Nanobody designs against a bacterial cyclic nucleotide-binding protein

The target is a bacterial cyclic nucleotide-binding domain-containing protein, possibly one domain of it, with this sequence: MEIIERTEEIKEKVKNTGIFKYIPEEDFKAVEKFINIIRFRKGETVISEGEITGGMFMVMKGKVEVIKNNVKIAELEEGEIFGESDILLNRNASATIKSAEDDTQIIYIIRGGIENLEKSNPSFTTIFYKNIAKTALTRLINLDKEYVKIMEKFQEMKQKEELSKLREKIFKSKE

The binder is a nanobody (VHH) that starts as: DVQLQASGGGSVQAGGSLRLSCVASQNISILFAVGWYRQVPGSQRERVALILNLLTFYAGSVEGRFTISRDNAKNSIYLQMNNLKPEDSAVYYCRADTQGPYWGQGTQVTVSS

Computed backbone of the complex, before any changes:
């Protein structure tokens, strides 16, 4: 991994990534010093399960895998955030995050910086937390949809099993 | 303006240990990315270890053998180097970076086989 220098080109890319594109210029300048951009090679670990990360992350380029108990449970692409539970809930990382491709670039926002801006820049705080809430709600809605699909498949499998047991009983009752 | 003074280098046999220290002239806050780099003559400096806030990163060649730490009360950055190998021989530089890099002068580490 490497920390990427914040050239004007990189700053513009950050401003156009995810929730930052909704943040006015003056508010972005206030948060800028708390932001680092980190580049990873394929397979490198961004966060290990159980770590205290000290901040929030967003994918600027590339893709990451979310791994819990050695099982890949999700992928996160450009604009998607992770680690927000540290900021909101003060919890250690619940999953391992690994870079899925070479040149994956991650925006890292230091927790202490966000906390300082809560006190001094209410317009940033309003936009920032509104967008985090939208992200969390979107993920919950998608999880609900996946849960319904899983439950429908489970009921289908149960019905097939019950039918097979019934067919077996019928054949056994015939000599 | 931050000035960094690295120390703790020396000569050691393979398998040995060294502890590098780097003292900053002023408070190195959480906004500073701090780390250790090393350079062999004729090569570019390479990252050995880095602390960014609470995140810690190591070069693959030193993972499990080296430990970076910082003590903000003493304005100091440390590199504990265990199970040293001849390939670890280099000049080691500490770095602190927030709006631009500050480098220490370097300390020589020599590992004999």
């Amino acid at each position: 991994m490497e920390i990427i220098e914040r050239t004007e080109e990189i700053k513009e890319k950050v401003k156009n990534t995810g929730i930052f594109k909704y943040i006015p210029e003056e508010d972005f300048k206030a948060v800028e010093k708390f932001i680092n951009i980190i580049r990873f090679r394929k397979g490198e670990t961004v966060i290990s399960e159980g770590e205290i990360t000290g901040g929030m992350f967003m994918v600027m380029k590339g893709k990451v895998e979310v791994i819990k108990n050695n099982v890949k449970i999700a992928e996160l692409e450009e604009g998607e955030i992770f680690g927000e539970s540290d900021i909101l809930l003060n919890r250690n990382a619940s999953a391992t995050i690994k870079s899925a491709e070479d040149d994956t670039q991650i925006i890292y926002i230091i927790r202490g910086g966000i906390e300082n801006l809560e006190k001094s820049n209410p317009s940033f705080t309003t936009i920032f937390y509104k967008n985090i809430a939208k992200t969390a709600l979107t993920r919950l809605i998608n999880l609900d949809k996946e849960y319904v699909k899983i439950m429908e498949k489970f009921q289908e499998m149960k019905q097939k099993e019950e039918l097979s047991k019934l067919r077996e009983k019928i054949f056994k009752s015939k000599e | 303006d931050v000035q960094l003074q690295a120390s703790g280098g020396g000569s050691v046999q393979a398998g040995g240990s060294l502890r590098l220290s780097c003292v900053a002239s002023q408070n190195i806050s959480i906004l500073f990315a701090v780390g250790w780099y090393r350079q062999v003559p004729g090569s570019q400096r390479e990252r050995v270890a880095l602390i960014l806030n609470l995140l810690t990163f190591y070069a693959g060649s030193v993972e499990g053998r080296f430990t970076i730490s910082r003590d903000n009360a003493k304005n100091s950055i440390y590199l504990q180097m265990n199970n040293l190998k001849p390939e670890d021989s280099a000049v080691y530089y500490c770095r602190a970076d927030t709006q631009g890099p500050y480098w220490g002068q370097g300390t020589q580490v020599t590992v004999s086989s």

Residues are numbered sequentially along each chain, not by an antibody scheme. The target site includes a largely hydrophobic strand surface (Asn36, Ile38, Phe40, Phe57, Tyr108, Ile110), helical residues Lys33, Phe34 and Asn116, the N-terminal segment, and loop residues from Val46 to Gly54. None of these binders has been made or tested, and all structures and binding effects are predictions.

Leu50Ala + Asn53Tyr + Phe57Ser scores far below the starting design. Originally, binder Leu50 and Phe57 cover target Met1, while binder Asn53 hydrogen-bonds to target Tyr108 and the Gly54 backbone. The variant cannot be placed reliably, but two smaller side chains probably uncover hydrophobic surface, and tyrosine may not fit where asparagine does.

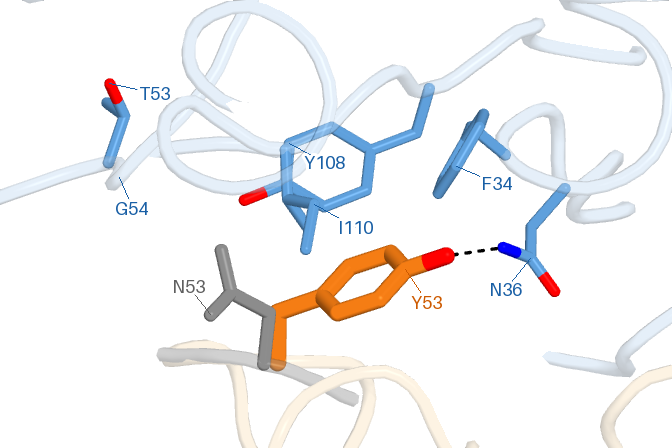
Asn53Tyr near target Gly54, Tyr108 and Ile110, with the old side chain gray, the new one orange and target residues blue. These views use one predicted model apiece and draw its polar contacts as dashes; the discussion ignores those that don't recur across predictions.

Leu31Phe + Leu54Arg + Gln99Lys is predicted to bind far more weakly than the start. In the starting complex, binder Leu31 meets target Phe34, Leu54 lies against target Thr53 and Gly54, and Gln99 has no steady partner. The two added positive charges may be unwelcome, but with no dependable pose the cause stays open.

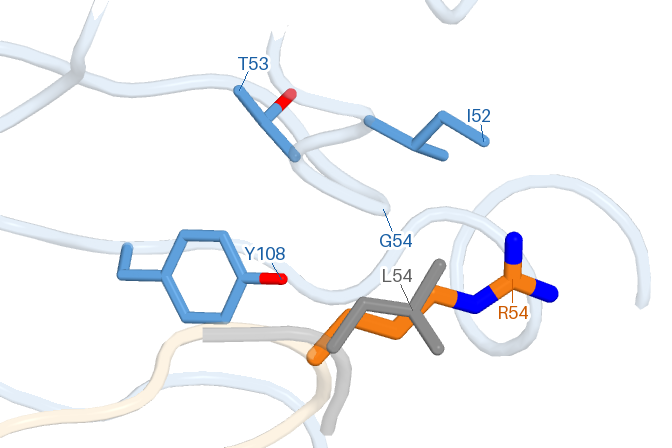
Leu54Arg laid onto the earlier pose, near target Ile52, Thr53 and Gly54.

For Ile30Thr + Leu50Asn + Phe57Asp, predicted affinity is much lower. Binder Ile30 only grazes target Ile110, whereas Leu50 and Phe57 together cover target Met1, Ile3 and Phe40. No clear binding mode emerges, plausibly because both side chains over this greasy patch turn polar at once.

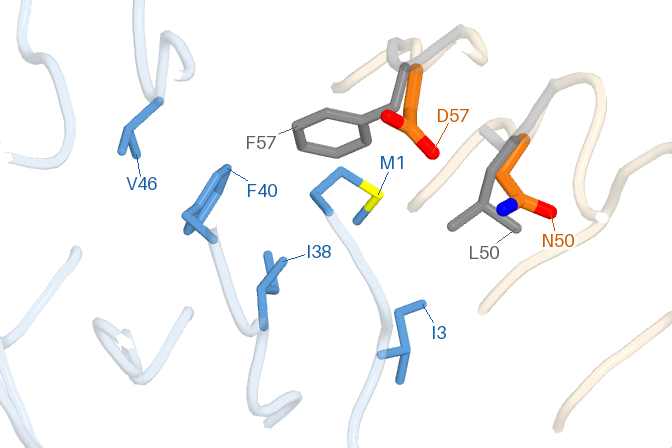
Phe57Asp and Leu50Asn laid onto the earlier pose, near target Met1, Ile3 and Phe40.

Leu50Tyr + Leu52His + Gln99Asp is strongly disfavored by the calculation, and its placement is uncertain. Binder Leu52 normally rests on target Asn36, Ile38 and Tyr108. A polar histidine ring may suit that surface poorly, and tyrosine at position 50 may crowd target Met1 and Ile3.

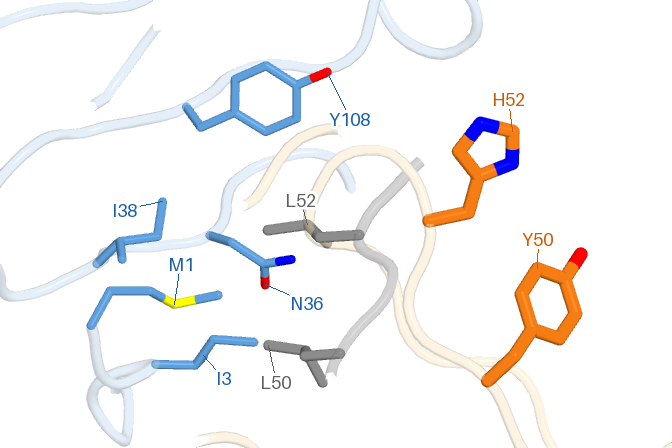
Leu52His and Leu50Tyr with target Met1, Ile3, Ile38 and Tyr108.

Leu52Glu + Asn53Asp + Leu55Lys is far inferior by the score and finds no settled pose. All three original CDR2 residues touch target Tyr108, and Leu55 also reaches target Thr53 and Phe57. Burying three charges around these aromatic rings would likely cost much of their hydration for little return.

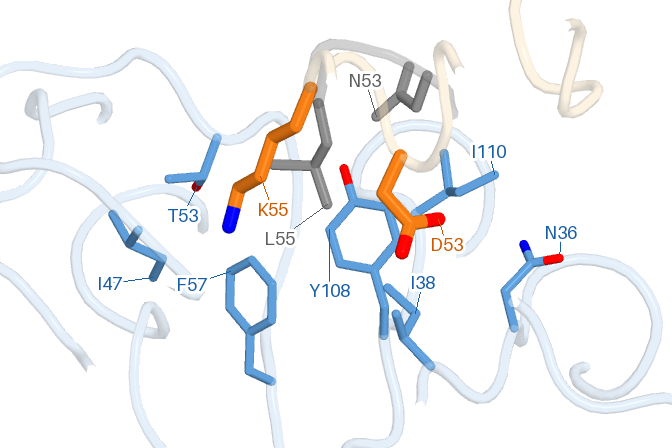
Asn53Asp and Leu55Lys laid onto the earlier pose, near target Thr53, Phe57 and Tyr108.

Leu50Lys + Leu52Arg + Leu54Tyr scores far below the start. It removes leucines that contact the target's N-terminus, strands and Thr53 loop, respectively. The new contacts cannot be assigned, but long cationic side chains seem a poor match for target Ile3 and Ile38.

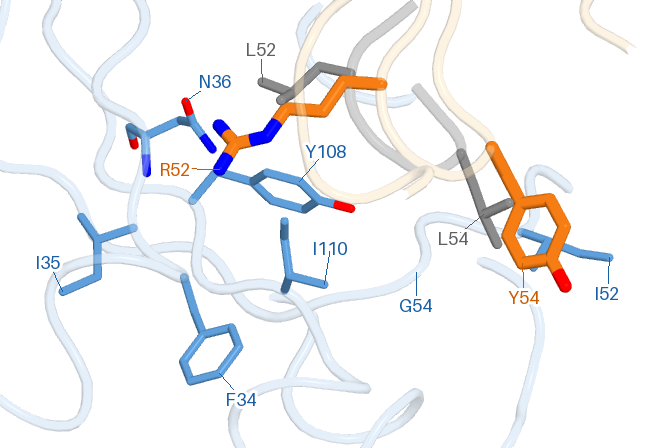
Leu54Tyr and Leu52Arg laid onto the earlier pose, near target Asn36, Gly54 and Tyr108.

Leu31Phe + Leu55Tyr + Gln99Glu is predicted to bind more tightly and becomes the current lead. Binder Tyr55 retains leucine's contacts with target Phe57 and Tyr108, adds Met1 and Ile38, and hydrogen-bonds to the Val46 backbone. A ring tipped with a hydroxyl appears well suited to this hydrophobic patch with a polar edge.

The pose also shifts. Binder residue 31 leaves target Phe34 for Ile52, Gly54 and Arg111, with a backbone hydrogen bond to Gly112, and the backbone of binder Glu99 bonds to target Lys33. Framework Arg47 trades target Met1 for a salt bridge with Glu5, and binder Leu50 also loses Met1. No single substitution can be credited.

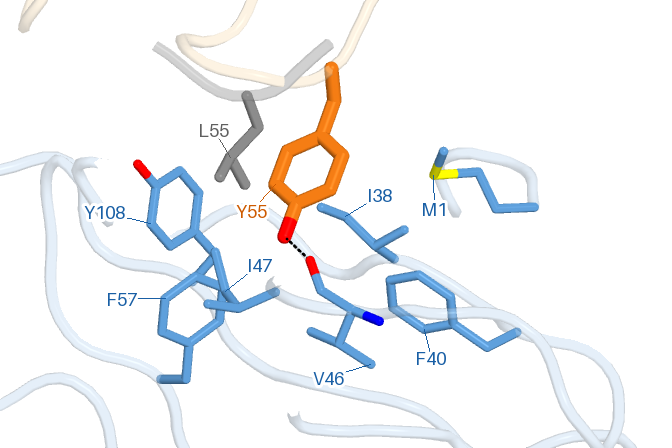
Leu55Tyr among target Met1, Ile38, Val46, Phe57 and Tyr108.

With Ala33Val + Glu99Leu, predicted affinity is lower than for the current lead. Binder residue 33 still only brushes target Ile110. Leu99 touches target Phe34 and Asn116 but gives up the bond to Lys33, and binder Phe31 loses target Gly54 and Arg111. The new contacts apparently fail to repay those losses.

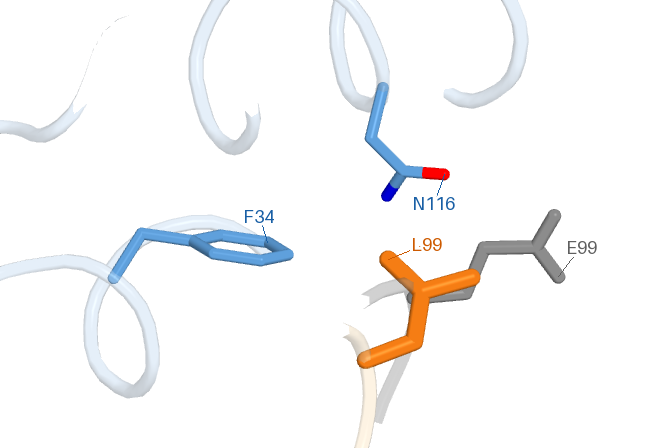
Glu99Leu beside target Phe34 and Asn116.

Phe32Tyr + Ala33Arg is favored by the calculation and is carried forward as the current lead. Binder residue 32, previously against target Gly112, now meets Ile110 and hydrogen-bonds to the Lys33 backbone. Binder Arg33 makes a hydrogen bond to target Asn36 that an alanine side chain cannot. Elsewhere, binder Glu99 bonds to target Asn116, Asn53 switches from the target's Thr53 backbone to that of Gly54, and Phe31 loses target Gly54 and Arg111. The added polar contacts probably explain the gain.

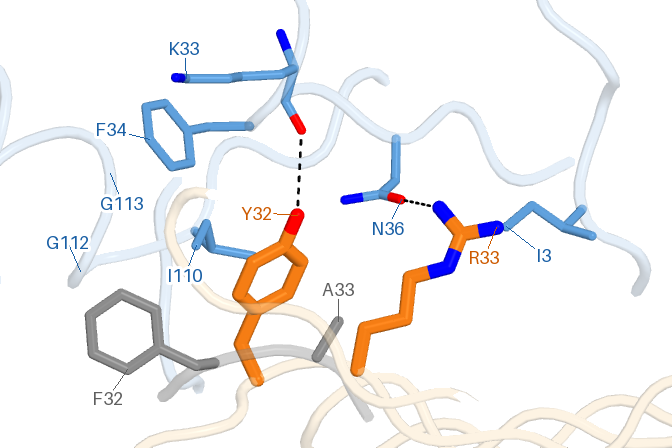
Phe32Tyr and Ala33Arg with target Lys33, Asn36 and Ile110.

Leu54Glu + Phe57Met + Glu99Ser is predicted to bind much more weakly, with no trustworthy pose. In the current lead, Leu54 touches target Thr53, Phe57 spans target Met1, Glu2, Ile3 and Ile38, and Glu99 bonds to target Asn116. Disturbing three separate parts of the interface together may be too costly.

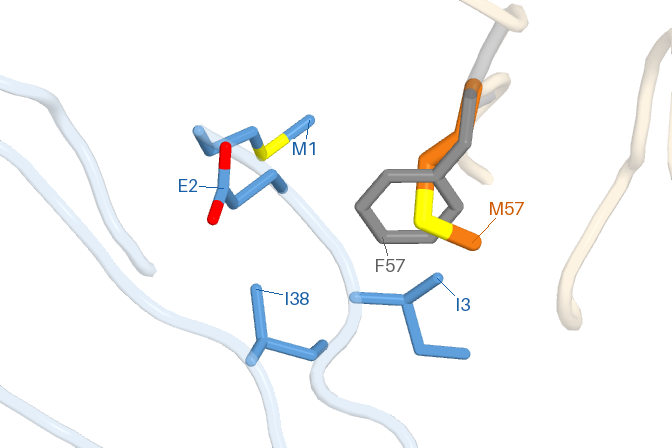
Phe57Met laid onto the earlier pose, near target Met1, Glu2, Ile3 and Ile38.

Tyr32Phe + Leu54Ile + Glu99Gln scores below the current lead. Binder Phe32 keeps target Ile110 but, lacking the hydroxyl, loses the Lys33 backbone bond. Gln99 no longer bonds to target Asn116, residue 54 moves from target Thr53 to Glu51, and Tyr55 loses a contact with target Phe40. The result suggests that these hydrogen bonds matter, although the altered packing may contribute.

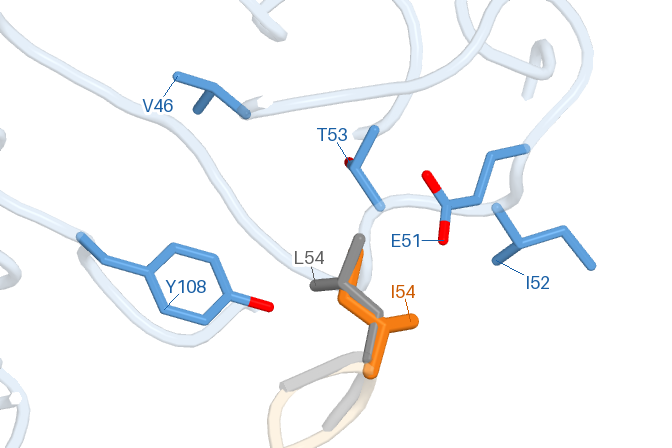
Leu54Ile beside target Glu51, Ile52 and Thr53.

The calculation strongly disfavors Tyr55Gln + Phe57Tyr and cannot place it with confidence. Glutamine is unlikely to replace the broad ring contact of binder Tyr55 with target Ile38, Phe40, Phe57 and Tyr108. The effect of the added hydroxyl at binder position 57 cannot be separated out.

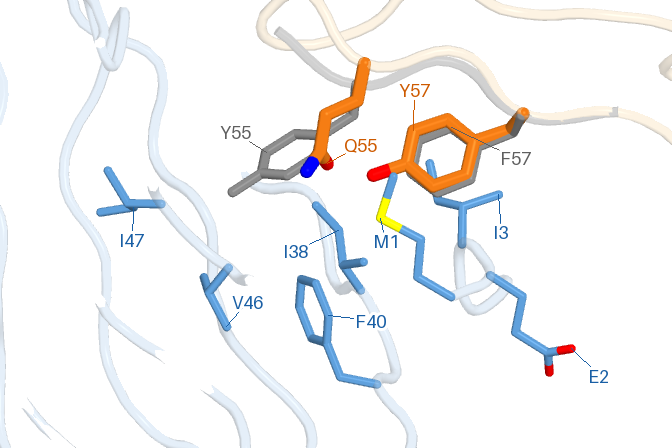
Tyr55Gln and Phe57Tyr laid onto the earlier pose, near target Met1, Ile3, Ile38 and Phe40.

Tyr32Trp + Tyr55Gly has far lower predicted affinity and no well-defined pose. Glycine removes both the ring and the hydroxyl from binder position 55, presumably leaving a gap. Tryptophan at 32 is bulkier than tyrosine and may not preserve the bond to target Lys33.

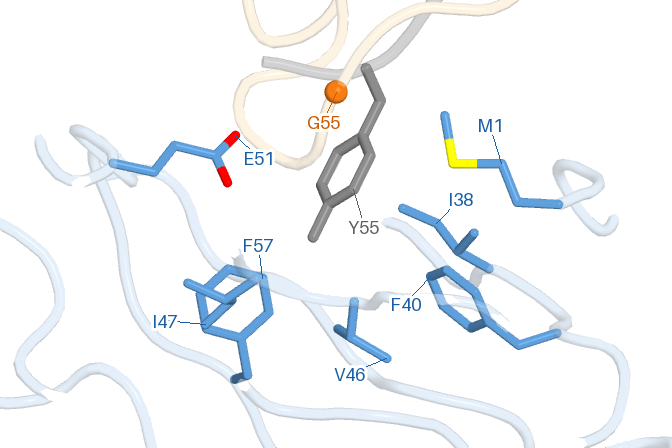
Tyr55Gly among target Ile38, Phe40, Val46 and Phe57.

By the score, Asn53Ser + Leu54Ser + Phe57Trp is far inferior to the current lead. The serines may be too short to keep the hydrogen bond to target Tyr108 and the contact with Thr53, while tryptophan may crowd the target's N-terminus. The modelled complex is too uncertain to distinguish these explanations.

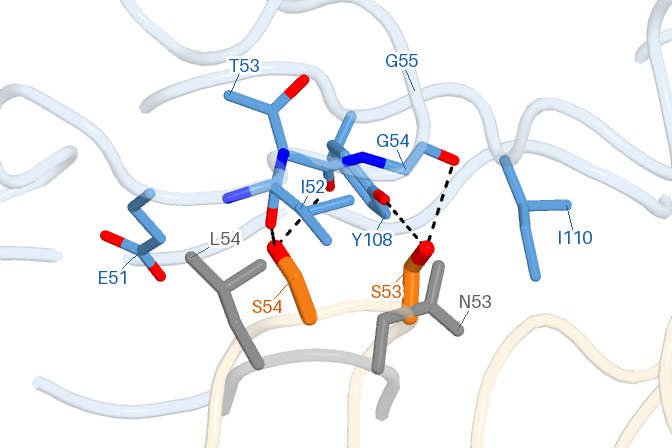
Asn53Ser and Leu54Ser with target Thr53, Gly54 and Tyr108.

Leu50Ala + Tyr55His + Phe57Leu is predicted to bind far more weakly and has no reliable placement. Binder Leu50 only skims target Ile3 in the current lead, so the likelier losses lie at 55 and 57. Histidine probably falls short of the target's Val46 backbone, and leucine offers target Met1 and Ile38 less surface than phenylalanine.

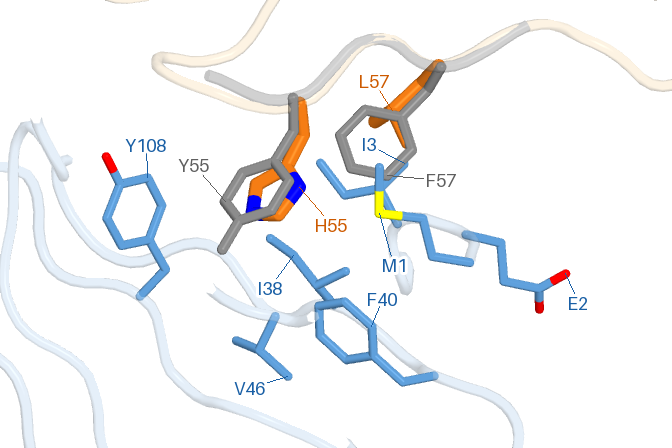
Tyr55His and Phe57Leu laid onto the earlier pose, near target Met1, Ile38, Val46 and Tyr108.

Phe57Asp + Asp97Glu + Thr98Ser scores above the current lead and replaces it. Binder Asp57 gives up target Met1 and Ile38 but stays against Glu2 and Ile3, hydrogen-bonding to the Ile3 backbone. Glu97, one carbon longer than the previously unengaged aspartate, forms a salt bridge with target Arg6. Residue 98 remains in marginal contact with target Phe34.

Binder Arg47 and Leu50 also close onto target Ile3, Arg47 with a hydrogen bond to its backbone, while Asn53 loses its bond to target Gly54. Phe57Asp was earlier part of a strongly disfavored design, so its effect probably depends on context, perhaps the retained Leu50 or the shifted pose.

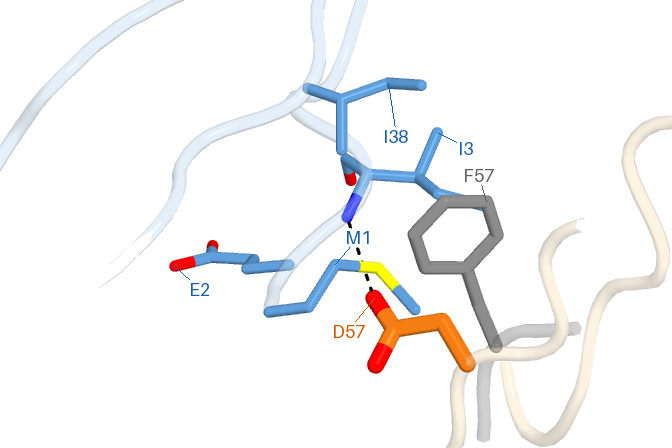
Phe57Asp beside target Met1, Glu2, Ile3 and Ile38.

This design is the best overall, with predicted affinity far higher than at the start and a confidently modelled interface. It carries Leu31Phe + Phe32Tyr + Ala33Arg + Leu55Tyr + Phe57Asp + Asp97Glu + Thr98Ser + Gln99Glu, giving: DVQLQASGGGSVQAGGSLRLSCVASQNISIFYRVGWYRQVPGSQRERVALILNLYTDYAGSVEGRFTISRDNAKNSIYLQMNNLKPEDSAVYYCRAESEGPYWGQGTQVTVSS

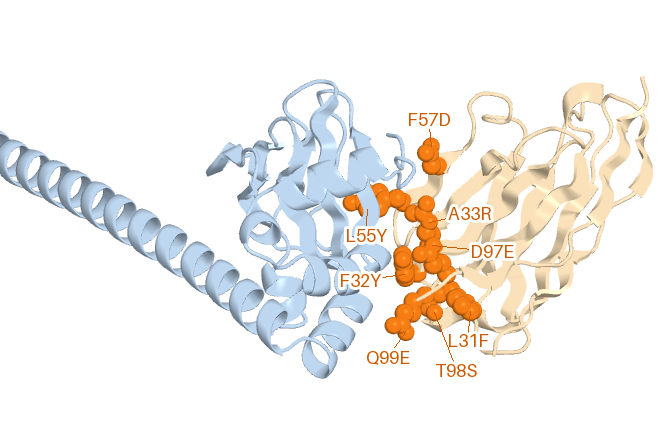
The final complex, with the target pale blue, the binder pale orange and side chains that differ from the start as orange spheres.

The predictions favor a binder whose CDR2 covers the target's strand surface with uncharged side chains. Binder Leu52 lies over target Ile38 and Tyr108, Asn53 hydrogen-bonds to that tyrosine, and Tyr55 joins the target's aromatic cluster while bonding to its Val46 backbone. Leucines at binder positions 50 and 54 flank this core, against target Ile3 and Thr53.

Around the core, they favor polar side chains that reach specific partners: binder Tyr32 to the target's Lys33 backbone, Arg33 to target Asn36, Arg47 and Asp57 to the target's Ile3 backbone, and Glu97 to target Arg6. That salt bridge may also offset the nearness of binder Arg33 and Arg95 to the same arginine. Binder Glu99 ends up against target Lys33 and Phe34.

The calculation disfavors combinations that put charges at binder positions 52 to 55, replace Leu50, shrink Tyr55 or remove the hydroxyl of Tyr32. Every design changes several residues at once, so each of these single-position preferences remains an inference.